Minibinder swaps against a PqqD family chaperone

The target was the PqqD family peptide modification chaperone from Nocardioides yefusunii.

Target sequence: MSNAADAPLPAAPAAGSGALSHSPDVAHTSVDPSGRHALVDLSSPSTPPRILAGPAAVIWECVDGSRDRAAVVAAVADEVGLSPDEVRDDVEGFVGELLGLGLLREGPA

Starting binder: MSEGEEILAELVEILIHLYLDEPEKYPKIAKVMKEKVKKAGKSDSEKVRRIAERLRDFLENGKPEEIVEFGKEVLKELSQ

In silico complex, binder last:
């Protein structure tokens, strides 16, 4: 039962257990009344603004600087009315993507 | 509304909201947004080029506290 199919996603930055926060190099704001978020990476002038909508915006908003990955999963689940198990893969995948882009930071526990 | 007008309107809306939420970051925001406006202003539309030039000038030389009123004027002009 070699577990190459079970291999973790190594592209994620160092797995931390600490709180997630928005990078200080990212300016962000709500646009429109319904919770879309615009992110502008101040360290990358050539990158277009990123617009987060729907579940992606919820994930971004649930990162408040005090929540580790599991707490963000729980907060998103609570916000959308699902169990943590139902959203975990999507939330962790998107958090990992944002960490890889430098839009989030993850501290020590 | 043309593609160039839509891009400029989106950039202006974002700029206004960013200033209201994080005014202390305005110098860096203005620098980054000026480059995006420059790209959008490379348009066949004389209206888009003119408005992009005004917006770039504001980002370079304007007073940050005037961005909301200026931005609303730009959005109105783009909608005409």
């Amino acid at each position: 039962m070699s577990n190459a199919a079970d291999a973790p996603l190594p592209a994620a930055p160092a797995a931390g257990s600490g709180a997630l926060s928005h990078s200080p190099d990212v300016a962000h704001t709500s646009v429109d009344p319904s919770g879309r978020h615009a992110l502008v990476d101040l360290s990358s002038p050539s990158t277009p603004p990123r617009i987060l909508a729907g579940p992606a915006a919820v994930i971004w908003e649930c990162v408040d600087g005090s929540r580790d990955r599991a707490a963000v999963v729980a907060a998103v689940a609570d916000e959308v009315g699902l169990s943590p198990d139902e959203v975990r893969d999507d939330v962790e995948g998107f958090v990992g993507e944002l960490l890889g882009l430098g839009l989030l930071r993850e501290g020590p526990a | 509304m043309s593609e160039g007008e839509e891009i400029l309107a989106e950039l202006v809306e974002i700029l206004i909201h960013l200033y209201l939420d994080e005014p202390e970051k305005y110098p860096k925001i203005a620098k980054v947004m000026k480059e995006k406006v420059k790209k959008a202003g490379k348009s066949d539309s004389e209206k888009v080029r003119r408005i992009a030039e005004r917006l770039r000038d504001f980002l370079e030389n304007g007073k940050p506290e005037e961005i909301v009123e200026f931005g609303k004027e730009v959005l109105k002009e783009l909608s005409q």

All structures and binding outcomes here are computed predictions, with no affinity measurements behind them.

Round 1. Swapping L to I at position 18 gave a poorer predicted binder. L18, in the binder's first helix, had rested against the target's strand residues A27, H28, T29 and V40, whereas the variant could not be placed reliably. Isoleucine is just as hydrophobic but branches nearer the backbone, so shape probably mattered here. The starting design remained the current lead.

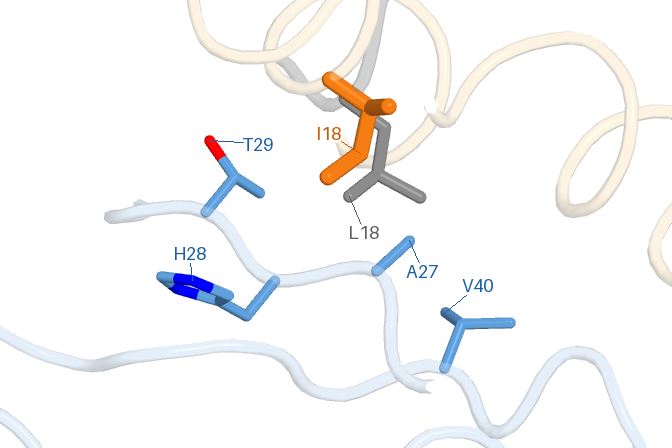
L to I at position 18, overlaid on the earlier pose, with the old side chain gray, the new one orange and target A27, H28, T29 and V40 blue. In every panel, a dashed line is a polar contact in that particular model; the text goes by what most predictions agree on, which may be fewer bonds.

Round 2. With I to Q at position 14, the modelled interface deteriorated sharply. I14, a turn earlier in the same helix, had nestled against target A38 and P49, and with glutamine the binding position became uncertain. A polar amide likely suited this nonpolar patch badly, and I14 stayed.

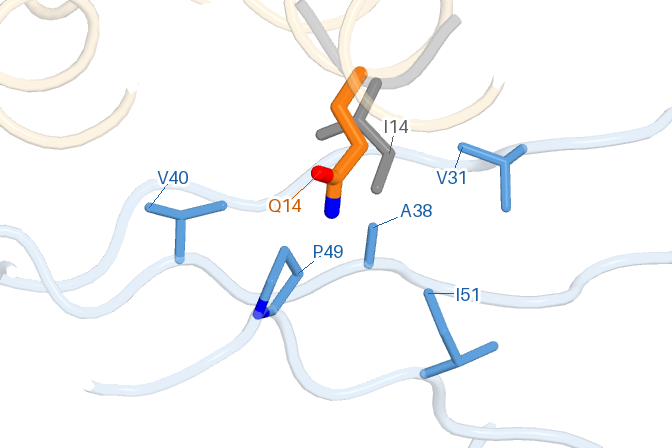
I to Q at position 14, overlaid on the earlier pose, near target V31, A38, V40, P49 and I51.

Round 3. Changing H to N at position 17 made the design more likely to bind, by the model. H17, in the first helix, had touched target T29 and V31 and formed a backbone hydrogen bond with T29. N17 still lay against T29 but hydrogen-bonded to the backbone of target S30, while binder E22 lost its bond to the backbone of target H28. The compact amide may have fitted the strand's polar backbone better than the ring had. This design became the current lead.

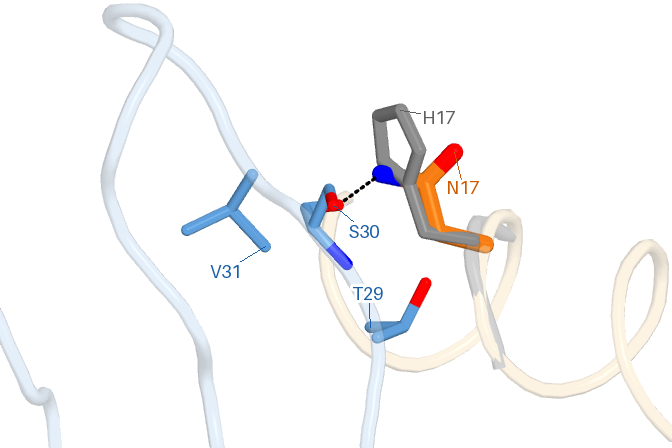
H to N at position 17, beside target T29, S30 and V31.

Round 4. The swap of E to M at position 22 brought a predicted gain. E22, in the loop between the binder's first two helices, had only grazed target A27, but M22 lay against both A27 and H28. A flexible, nonpolar side chain plausibly covered this surface better than a carboxylate that had lost its hydrogen bond. Elsewhere, binder E13 met target V31, and binder E35 left target P45. M22 joined N17 in the current lead.

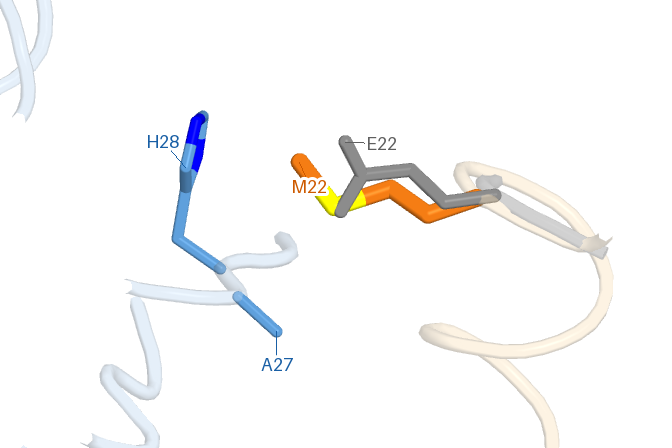
E to M at position 22, beside target A27 and H28.

Round 5. A large predicted loss followed I to K at position 29. I29, in the binder's second helix, had sat against target A27, and the lysine variant had no dependable docking arrangement. The swap probably pushed a charge into a hydrophobic contact, and it was discarded.

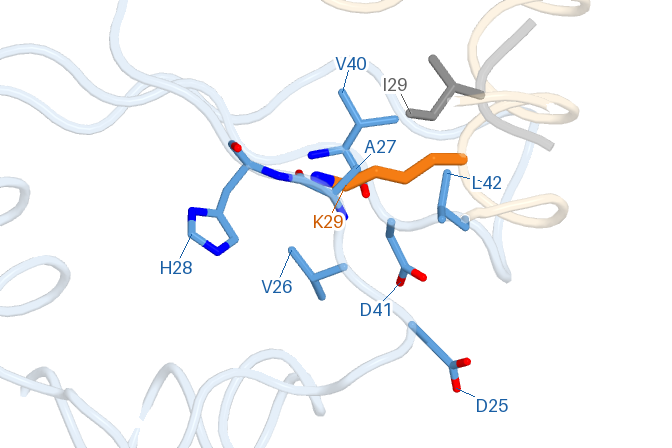
I to K at position 29, overlaid on the earlier pose, near target A27, V40, L42 and their neighbors.

Round 6. Swapping E to W at position 10 produced a much poorer predicted binder. In the current lead, E10 of the first helix formed a salt bridge with target R36 and leaned on target I51. With tryptophan, the complex could not be modelled with confidence. Losing the charge pair was a likely cause, perhaps worsened by the bulky ring, and E10 was retained.

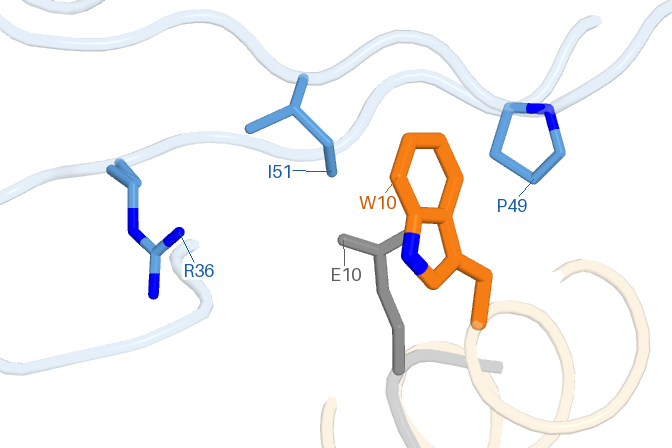
E to W at position 10, near target R36, P49 and I51.

Round 7. E to P at position 10 left the design far less likely to bind, by the model. Where glutamate had reached target R36 and I51, proline made no lasting contact, and binder M33 came away from target V40. Besides lacking the charge, proline cannot donate a backbone hydrogen bond and may have distorted the helix. It was not kept.

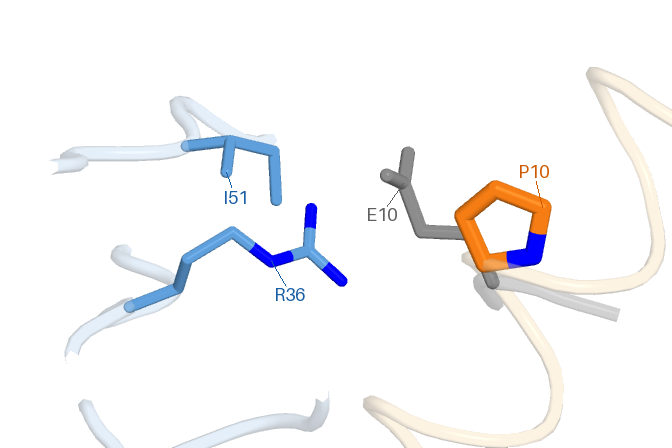
E to P at position 10, near target R36 and I51.

Round 8. The modelled interface deteriorated with E to F at position 13. E13, in the first helix, had touched target V31 and D32 and hydrogen-bonded to the D32 backbone, despite their like charges. F13 kept only the V31 contact. Binder N17 also lost its bond to target S30, though binder E35 regained target P45. The lost hydrogen bonds apparently outweighed any relief from repulsion, so the current lead stood.

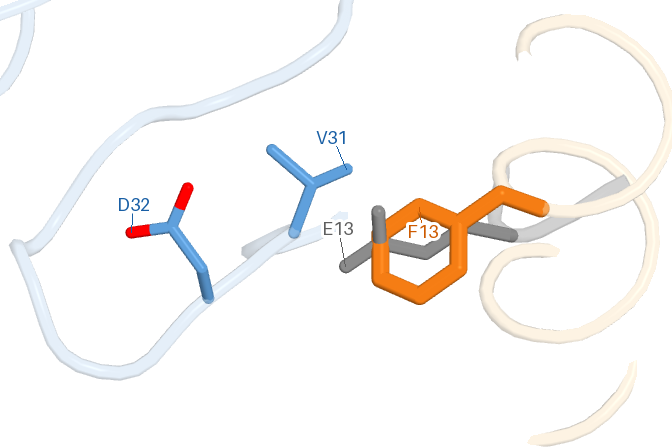
E to F at position 13, beside target V31 and D32.

Round 9. Changing E to H at position 10 caused a large predicted loss. Histidine sustained neither the salt bridge to target R36 nor the contact with I51, and binder M33 again parted from target V40. Polarity without a negative charge did not seem to be enough opposite the arginine, and the swap was dropped.

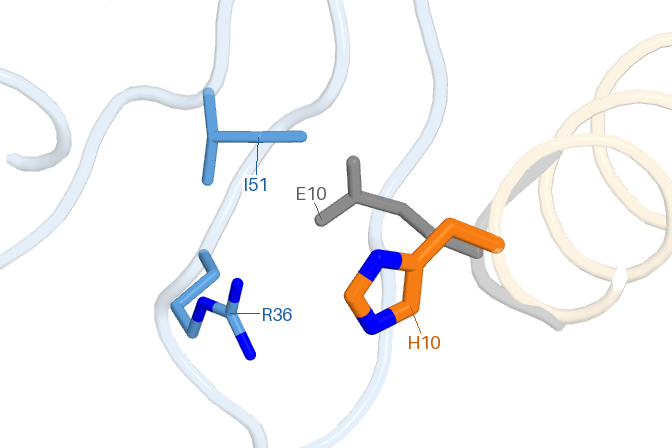
E to H at position 10, near target R36 and I51.

Round 10. L to I at position 18, now made in the design carrying N17 and M22, gave a far poorer predicted binder. Leucine's fit against target A27, H28, T29 and V40 again gave way to an uncertain placement. The loss was larger than in round 1, for reasons the contacts did not reveal. L18 stayed.

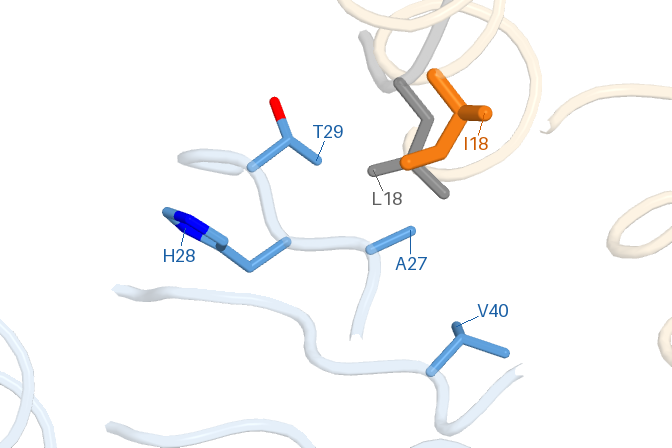
L to I at position 18, near target A27, H28, T29 and V40.

Round 11. After I to Y at position 14, the design was much less likely to bind, by the model. Isoleucine had fitted against target A38 and P49, but the tyrosine variant found no reliable position. Together with the glutamine result, this suggested a snug nonpolar site with little tolerance for longer, polar-tipped side chains. The current lead was unchanged.

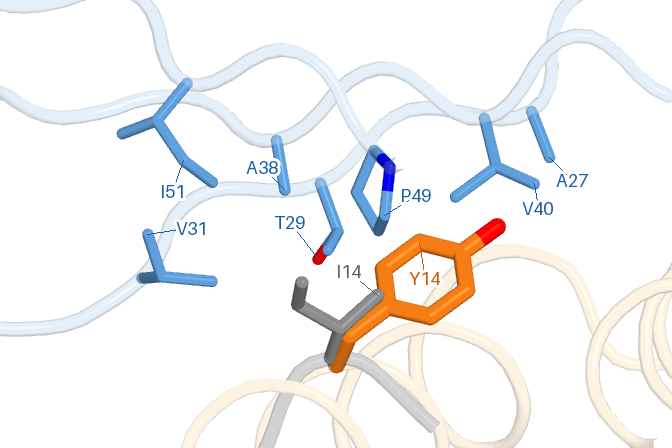
Near target V31, A38, V40, P49 and I51, the swap of I to Y at position 14 is overlaid on the earlier pose.

Round 12. Swapping V to P at position 32 made the modelled interface deteriorate badly. V32, in the second helix, had contacted target loop residues L42 and P45, and P32 held only P45. Binder I29 picked up L42, but binder L18 lost target V40. Proline probably disturbed the helix and shifted the packing around it, and valine was kept.

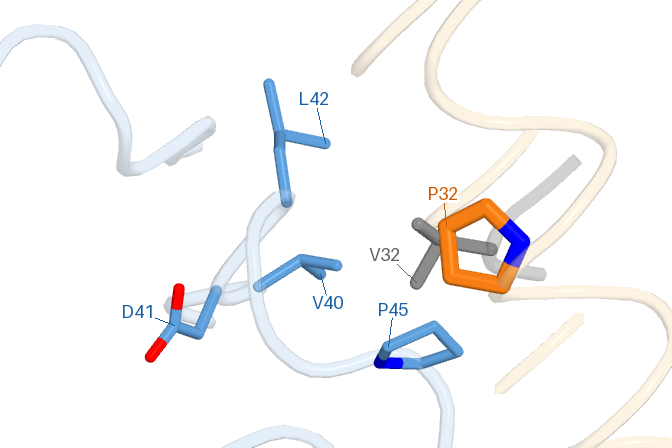
V to P at position 32, near target V40, D41, L42 and P45.

Round 13. L to Y at position 18 resulted in a steep predicted loss. Leucine had been seated among target A27, H28, T29 and V40, while tyrosine left the binding arrangement unresolved. Since both an isomer and a larger aromatic had fared worse, the site appeared to select for leucine's particular shape. The swap was rejected.

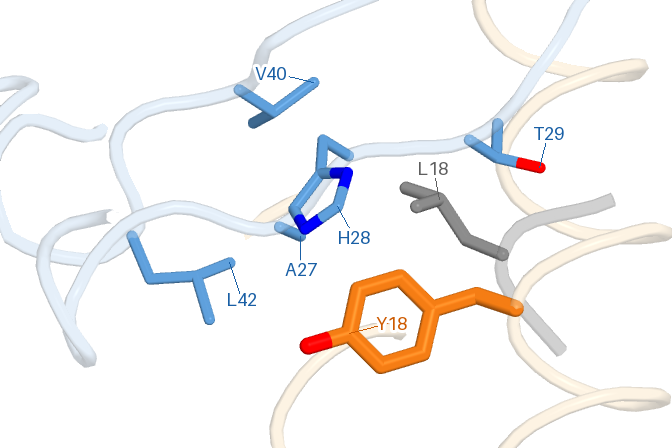
L to Y at position 18, near target A27, H28, T29, V40 and L42.

Round 14. The design with E to D at position 10 was a poorer predicted binder. Aspartate kept the charge but, one carbon shorter, made no persistent contact with target R36 or I51. Binder E35 did regain target P45. The loss was milder than with tryptophan, proline or histidine, which suggested that both charge and reach counted. E10 remained in the current lead.

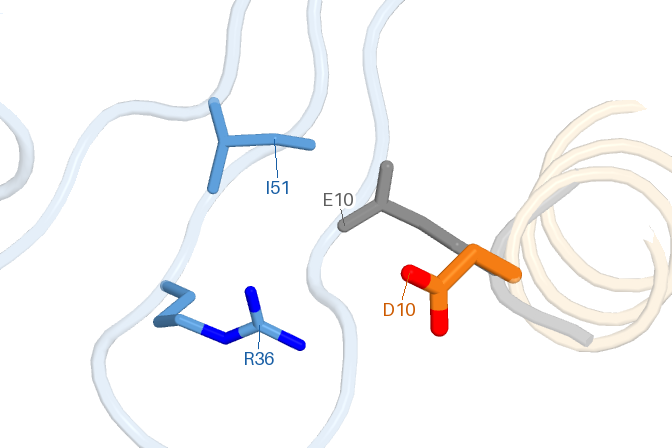
E to D at position 10, near target R36 and I51.

Round 15. With K to Y at position 25, binding became far less likely, by the model. K25, in the binder's connecting loop, had hydrogen-bonded to the backbone of target P24. Y25 gave that up and lay against target L42. The ring's packing seemingly could not replace the lysine's polar anchor, and the swap was set aside.

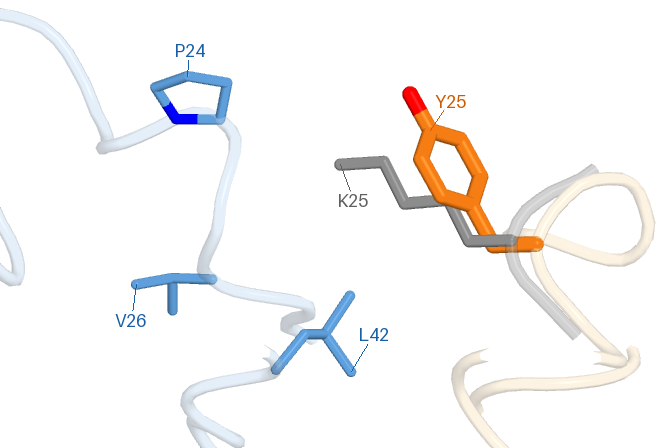
K to Y at position 25, near target P24, V26 and L42.

Round 16. Changing K to Q at position 36 yielded a large predicted gain. K36, in the second helix, had hydrogen-bonded to the backbone of target P45 and T47 and rested on P49. Q36 preserved all of this and added contact with P48. Nearby, binder V32 reached target V40, binder E35 met target P45, and binder K39 bonded to the backbone of target S46. The shorter, neutral amide may have let the helix settle closer to this proline-rich loop. Q36 was carried into the current lead.

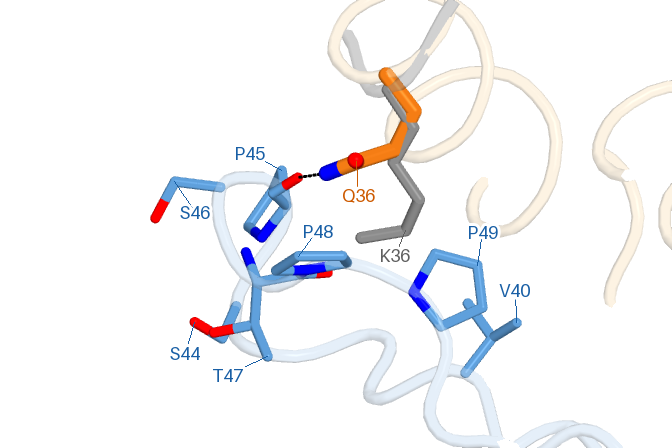
K to Q at position 36, beside target P45, S46, T47, P48 and P49.

Round 17. D to L at position 21 left predicted binding about the same. D21, at the end of the first helix, had hydrogen-bonded to target T29, and L21 simply leaned on it. Binder K31 gained contact with target P45, and binder Q36 a bond to the target S46 backbone. Meanwhile binder M22, K25 and I29 lost touch with target H28, L42 and A27, respectively. These shifts may have cancelled out, and D21 was retained.

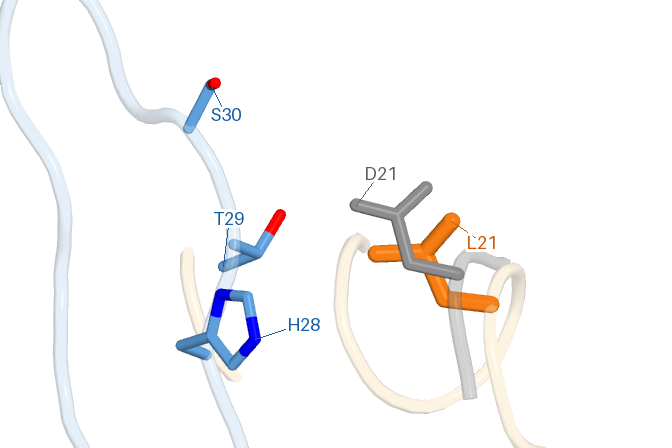
D to L at position 21, beside target H28, T29 and S30.

The best design came from round 16 and carried H to N at position 17, E to M at position 22 and K to Q at position 36. It was a far better predicted binder than the start, with a confidently modelled interface.

Final binder: MSEGEEILAELVEILINLYLDMPEKYPKIAKVMKEQVKKAGKSDSEKVRRIAERLRDFLENGKPEEIVEFGKEVLKELSQ

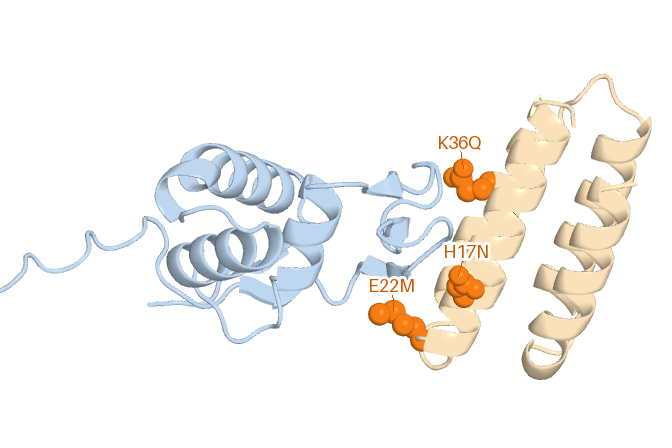
The whole final complex, with the target pale blue, the binder pale orange and the side chains that differ from the start as orange spheres.

Overall, the predictions favored a closely fitted hydrophobic center: binder I14 against target A38 and P49, L18 across target A27 to T29 and V40, I29 on target A27, and V32 on target V40, L42 and P45. Methionine at binder position 22 extended that surface over target A27 and H28.

Around this center, they favored polar side chains that could reach the target's backbone: binder E13 to D32, N17 to S30, K25 to P24 and V26, and a neutral Q36 to P45 and T47. Position 10 did best with glutamate, long enough to pair with target R36, while position 21 accepted either aspartate or leucine against target T29.

The swaps to avoid, by the model, were those that added polarity, charge or bulk to the center, altered leucine's branching at position 18, put proline in either contacting helix, shortened or neutralized E10, or traded the hydrogen bonds at positions 13 and 25 for aromatic rings.